# Substitutions in a minibinder against FabZ

The target was bacterial 3-hydroxyacyl-[acyl-carrier-protein] dehydratase FabZ.

Target sequence: MFDINEIKDILPHRYPFLLIDRILEFEEKERVVGLKNVTVNEEFFNGHYPEHPVMPGVLIVETMAQIGGFVMMDSNEENKEQLPYFAGIDKARFRKPVVPGDQLRIEAEVLKLRGKIGKISATASVDGEVAAEAKLMFAMQDK

Starting binder sequence: GEERRFLERALRNVQAMRLAILQANMHPDEDGDDDDDDGVSVVIRLSPADLRMYNALSDMEIALAQLLAQQ

All structures and binding effects described here were computed rather than measured.

## A16→G and L22→K

In the binder carrying A16→G and L22→K, predicted recognition of FabZ was poorer, and the starting design remained the current lead. Both positions lay in the first helix, where L22 had rested against target V58 and A16 had no steady partner. The variant could not be placed reliably on the target. Glycine may have loosened the helix, or lysine may have disturbed a nonpolar contact, but the two effects were not separated.

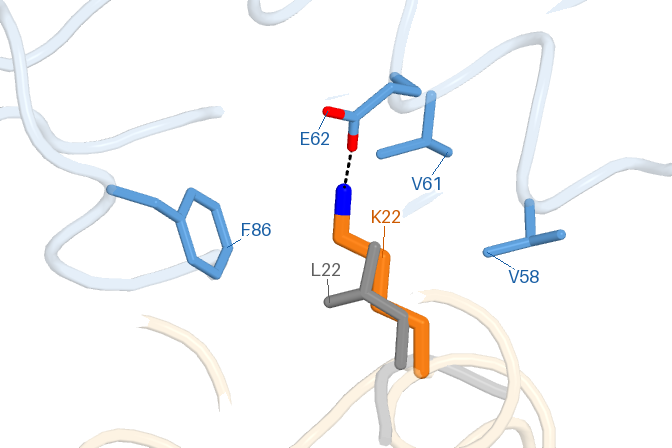
Binder L22→K with target V58, V61, E62 and F86; the old side chain is gray, the new one orange and the target residues blue. Each close-up shows one of several predicted models, with close polar atoms joined by dashes; a bond that most other predictions lack is treated as absent in the text.

## D36→A and D38→G

When D36→A and D38→G were introduced, the modelled complex was about as tight as before, and neither was kept. In the binder's acidic loop, A36 grazed target R93, where D36 had no stable contact, while G38 lost the aspartate's faint contact with target F94 and R95. These two charges appeared to contribute little.

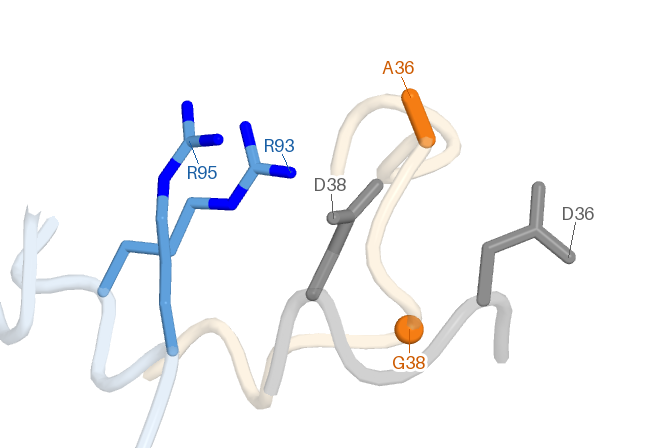
Binder D36→A and D38→G with target R93 and R95.

## I62→L

The I62→L variant brought no real gain or loss in predicted binding and was set aside. Leucine, like isoleucine, lay against target P12 from the second helix, suggesting that this nonpolar contact tolerated either branching pattern.

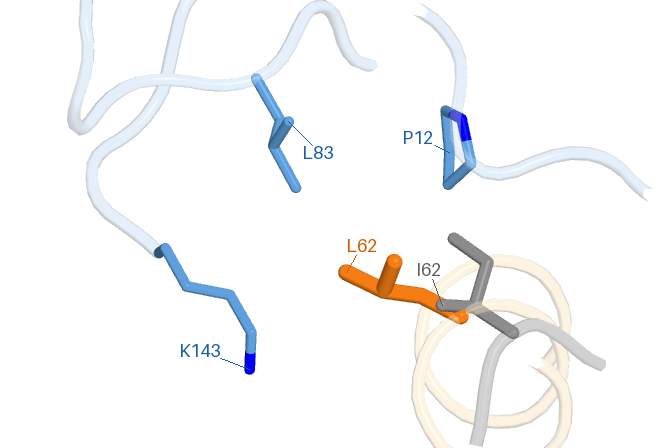
Binder I62→L with target P12, L83 and K143.

## D37→T and D38→K

In the design with D37→T and D38→K, computed recognition was essentially unchanged, and the current lead stood. Loop position 37 had no steady partner before or after, and K38 only brushed target R95, as the aspartate had. Even a charge reversal was tolerated, probably because the loop lay at the edge of the interface.

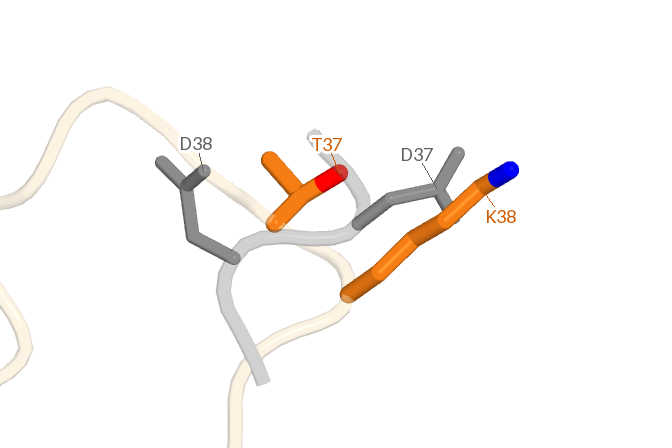
Binder D37→T and D38→K, with the old binder laid onto the new pose and no target residue near enough to draw.

## D38→G and E61→M

When D38→G and E61→M were introduced, the complex was predicted to be tighter, and this design became the current lead. In the second helix, E61 had scarcely reached target F17, whereas M61 settled against its ring. G38 remained marginal, near target R95. Elsewhere, binder L11 met target P16, which binder Q15 left, and binder R12 gained a hydrogen bond to target Y15.

Methionine's flexible, nonpolar side chain suits an aromatic surface, and D38→G had earlier been part of a neutral pair. E61→M was therefore the likelier cause, although this design did not isolate it.

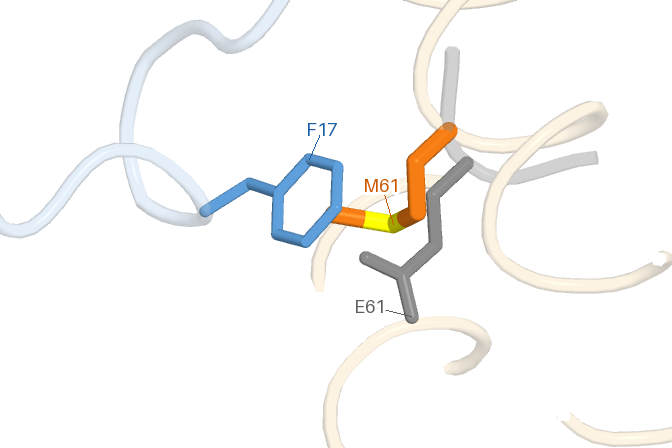
Binder E61→M with target F17.

## V42→Y

The V42→Y variant was expected to bind about as well as the current lead and was not retained. This residue of the second strand kept its backbone hydrogen bond to target A92 and its contact with target F94, but no longer packed against A92. Backbone pairing does not require a particular side chain, which may explain the tolerance.

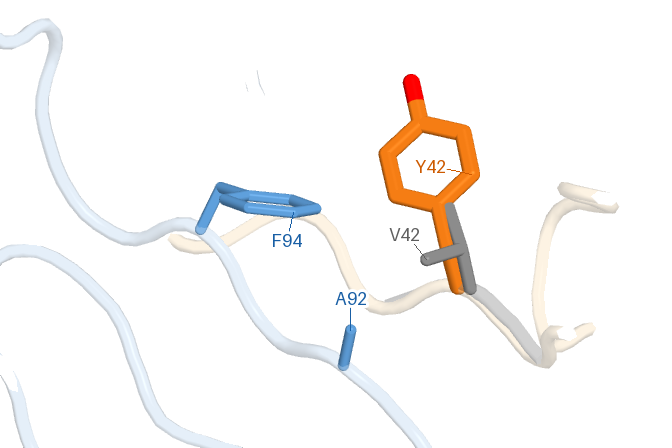
Binder V42→Y with target A92 and F94.

## M26→I and D36→E

With M26→I and D36→E, predicted recognition was intact but no better, so neither was carried forward. In the first strand, M26 had spanned target V58 and F94, whereas the shorter isoleucine reached only V58. E36 lost the salt bridges to target R93 and R95 that D36 made in the current lead. The contacts did not explain why these losses cost so little.

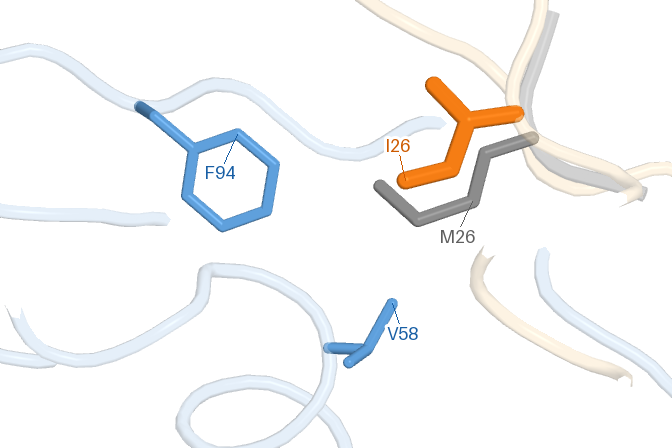
Binder M26→I with target V58 and F94.

## D37→A

When D37→A was introduced, the computed strength of the complex hardly changed, and the current lead was retained. Both side chains only skimmed target R95, so this loop carboxylate seemed dispensable.

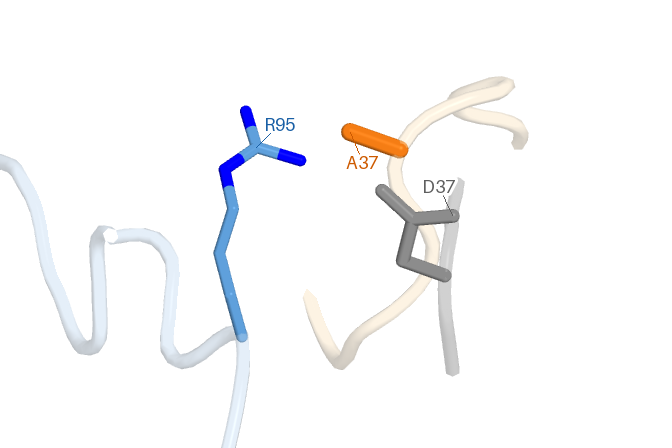
Binder D37→A with target R95.

## L22→N and D37→N

The variant combining L22→N and D37→N was predicted to bind worse and was dropped. Binder L22 had contacted target V58 and binder D37 had grazed target R95, but no dependable arrangement emerged for the new complex. Since position 37 had just tolerated losing its charge, suspicion fell on N22, a short polar residue that is also a poor helix former.

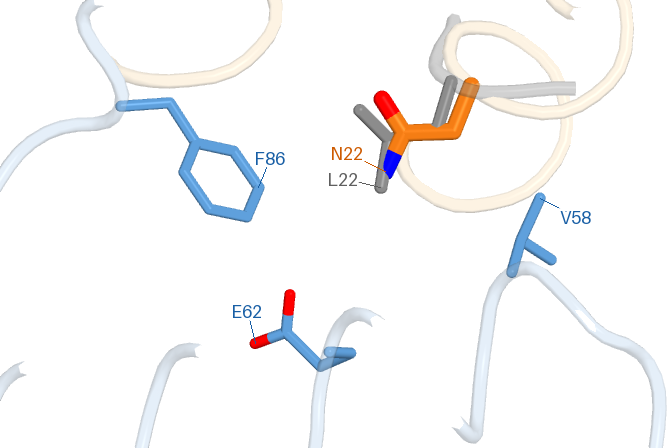
Binder L22→N with target V58, E62 and F86.

## L11→I

In the L11→I variant, modelled recognition was preserved without improvement, and leucine was kept. Either residue lay against target P16 from the first helix, so the two nonpolar shapes appeared interchangeable in this background.

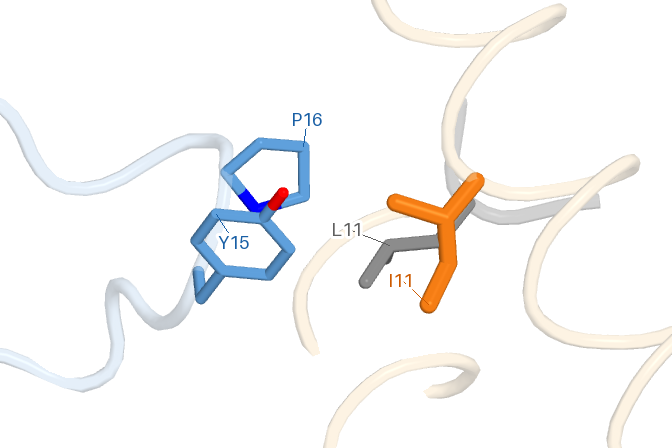
Binder L11→I with target Y15 and P16.

## V40→D and M61→E

When V40→D and M61→E were introduced, the predicted complex was weaker, and both were rejected. D40 kept the second strand's backbone hydrogen bond to target F94, and E61 still lay against target F17. However, binder L11 and R12 lost their respective contacts with target P16 and Y15. Aspartate is a poor strand former and glutamate a poor partner for a nonpolar ring, so either could have been responsible.

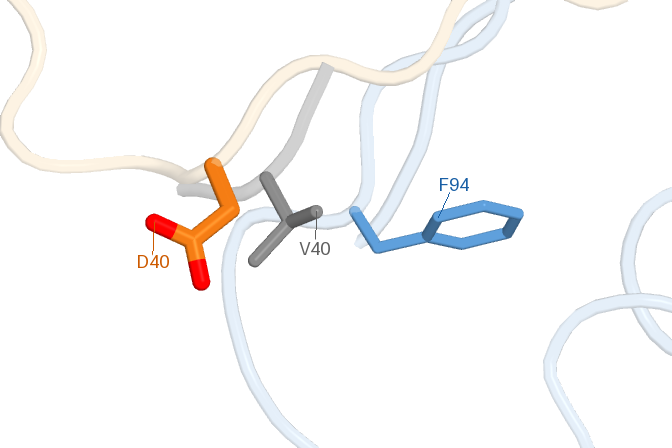
Binder V40→D with target F94.

## L19→S and I62→E

The L19→S and I62→E variant was discarded, as its computed binding was worse. From the first helix, L19 had nestled among target V58, L59 and E62, while binder I62 had covered target P12. The variant's position on FabZ was uncertain. Making both residues polar plausibly removed hydrophobic support from both helices, although their shares in the loss were unknown.

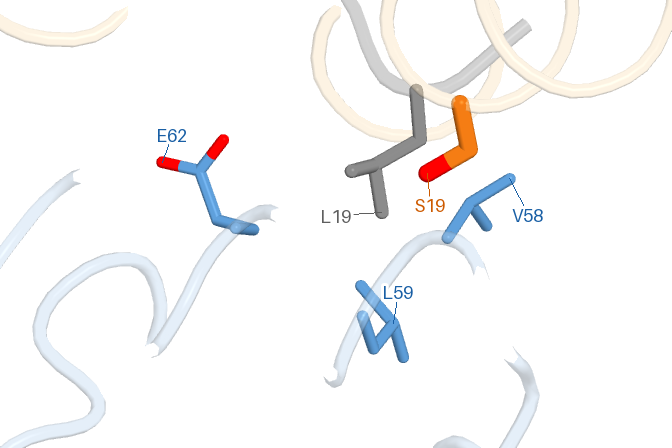
Binder L19→S with target V58, L59 and E62.

## L22→K and M53→A

In the design with L22→K and M53→A, predicted recognition was far better, and it became the current lead. Whereas L22 had contacted target V58, K22 lay along target F86 and formed a salt bridge with target D90. Lysine suits such a site because its hydrocarbon stem can cover a ring while its amine reaches a carboxylate. Position 53, in the second helix, had no steady partner in either form.

The strand contacts also shifted. Binder V43 gained target I89 and K91, binder I44 exchanged target V61 and I89 for F86, and binder M26 lost target F94. The contacts pointed to lysine, but an indirect effect of A53 could not be excluded. L22→K had also fared worse alongside A16→G in the starting design, so any benefit apparently depended on the surrounding sequence.

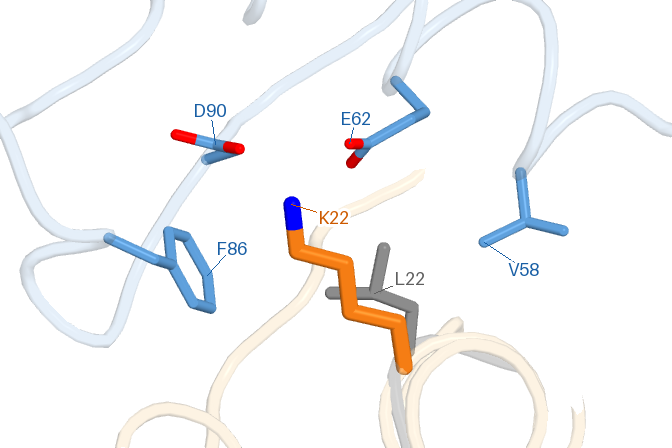
Binder L22→K with target V58, E62, F86 and D90.

## L19→I and G39→E

When L19→I and G39→E were introduced, the complex was predicted to be far weaker, and the current lead stood. Binder L19 had contacted target L59, and loop residue G39 had lightly met target R93, F94 and R95. No trustworthy placement was obtained for the variant. A β-branched residue may have fitted the helix poorly, or the loop may have needed glycine's flexibility just before the strand.

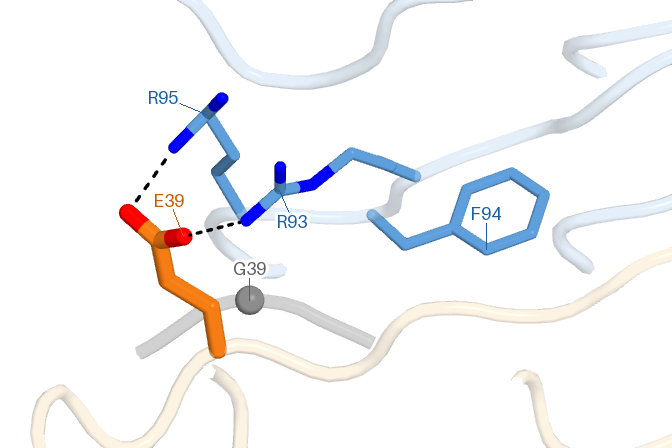
Binder G39→E with target R93, F94 and R95.

## V43→D and R45→Q

The V43→D and R45→Q variant was expected to bind far worse and was dropped. In the second strand, V43 had rested on target I89 and K91, while R45 had only brushed target G88 and I89. The new contacts could not be defined. Replacing a nonpolar, strand-favoring valine with aspartate seemed the likelier cause, though it was not tested alone.

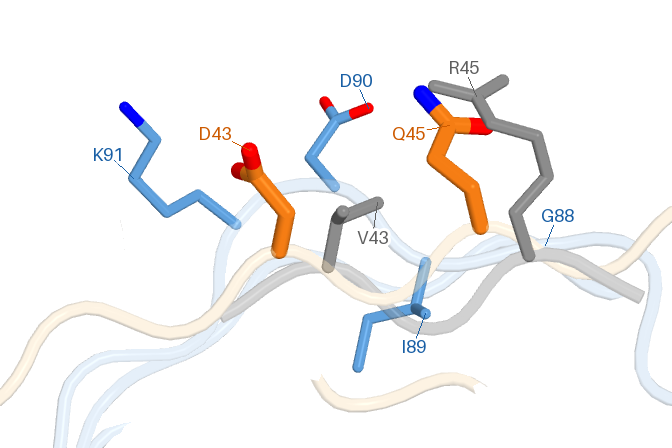
Binder V43→D and R45→Q with target G88, I89, D90 and K91.

## M61→E

In the M61→E variant, computed recognition was far poorer, and methionine stayed. M61 had lain against target F17, whereas the glutamate design found no convincing binding mode. This single reversal isolated position 61 and supported the earlier inference that a nonpolar side chain suited this surface better than a carboxylate.

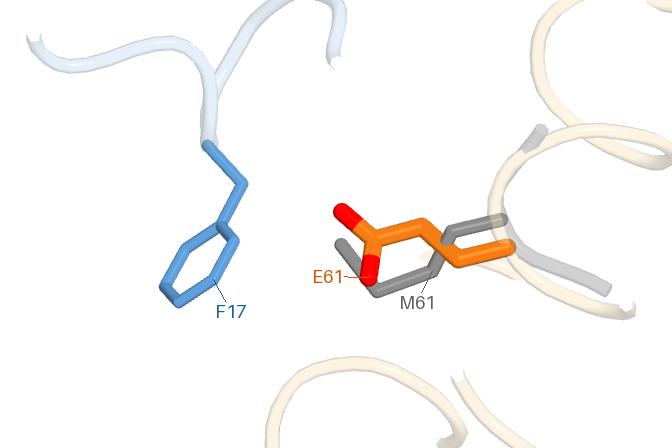
Binder M61→E with target F17.

## L11→I in the K22 and A53 background

When L11→I was introduced into this lead, the modelled complex was far weaker, and the substitution was rejected. Binder L11 had still contacted target P16, but the isoleucine variant could not be positioned with confidence. The contacts did not explain the contrast with its earlier neutral result, a warning that tolerance in one background need not transfer to another.

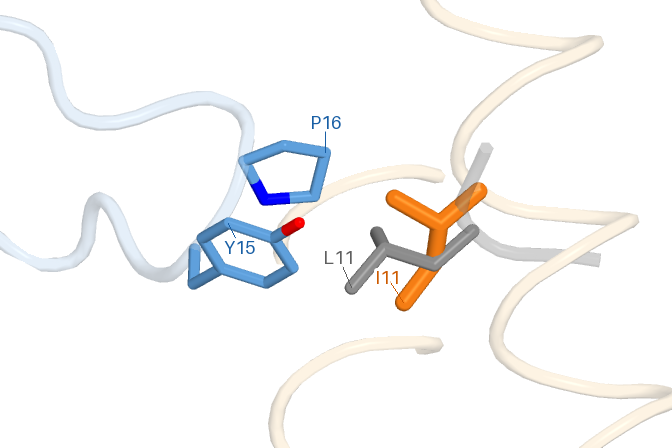
Binder L11→I with target Y15 and P16.

## K22→M

The K22→M variant was predicted to bind worse and was not kept. Methionine retained the contact with target F86 and reached target V58, but lost the salt bridge to target D90. Binder L19, M26 and I44 recovered earlier contacts with target V58, F94 and I89, respectively, while binder V43 left target I89 and K91 and binder Q15 left target F17. Nonpolar contact alone apparently could not replace lysine's charge pairing.

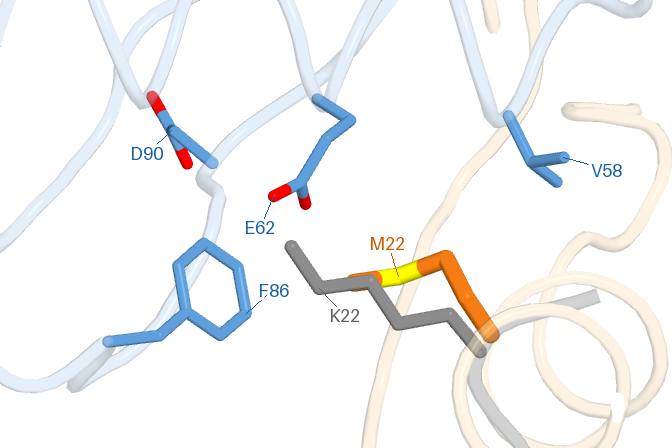
Binder K22→M with target V58, E62, F86 and D90.

## Q66→R

In the Q66→R variant, predicted recognition was better, and it became the current lead. Q66, late in the second helix, had no steady partner, whereas arginine formed a salt bridge with target E81 and a hydrogen bond to its backbone. Its length and positive charge probably supplied an extra anchor. Elsewhere, binder Q15 engaged target R14 and binder A16 met target F17, while binder R18 and M61 left F17 and binder L11 left target P16.

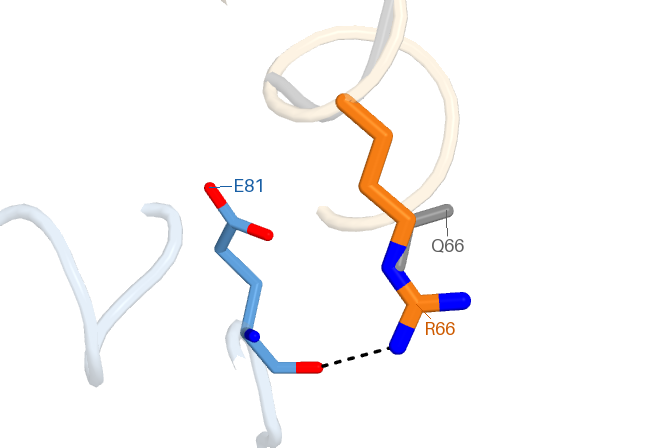
Binder Q66→R with target E81, the old binder laid onto the new pose.

## The resulting design and the preferences of FabZ

The best design carried L22→K, D38→G, M53→A, E61→M and Q66→R. It was predicted to bind far better than the starting design, and its interface was modelled with confidence.

Final binder sequence: GEERRFLERALRNVQAMRLAIKQANMHPDEDGDDDDDGGVSVVIRLSPADLRAYNALSDMMIALARLLAQQ

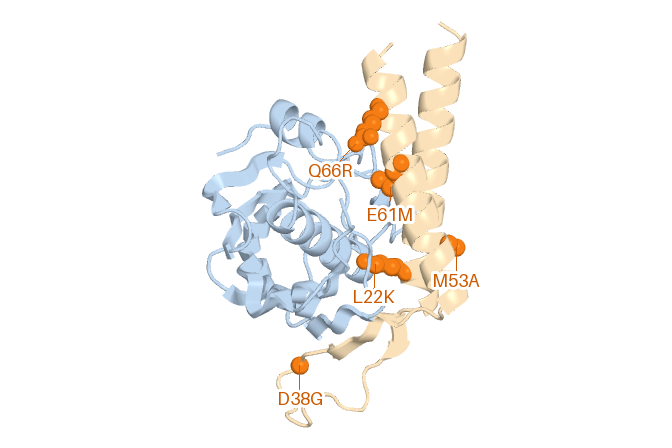
The whole final complex, with the target pale blue, the binder pale orange and side chains that differ from the start as orange spheres.

The predictions favored long, positive side chains facing target carboxylates: binder K22 beside target F86 and D90, and binder R66 beside target E81. They also favored methionine over glutamate at binder position 61, which first contacted target F17 and finally target P12, H13 and L83. In the first helix, leucine was the safer choice at position 11 and, on evidence from paired substitutions only, at position 19, facing target F17, L59 and E62.

The modelled interface also rested on backbone pairing of binder V40, V42, I44 and L46 with target F94, A92, D90 and G88, respectively, with nonpolar binder V43 against target I89 and K91. Binder R12 and R18 formed salt bridges with target E43 and E62, and binder L51, Y54, N55 and D59 covered the target loop around Y85 and F86, but these six positions were never varied.

Binder positions 36 to 38 tolerated several substitutions, and tyrosine at 42 and leucine at 62 were neutral where tried. The predictions argued against glutamate at 61 and against exchanging K22 for methionine. Less certainly, because each came with another substitution, they disfavored acidic residues at binder positions 39, 40, 43 and 62, and glycine at 16, serine or isoleucine at 19 and asparagine at 22.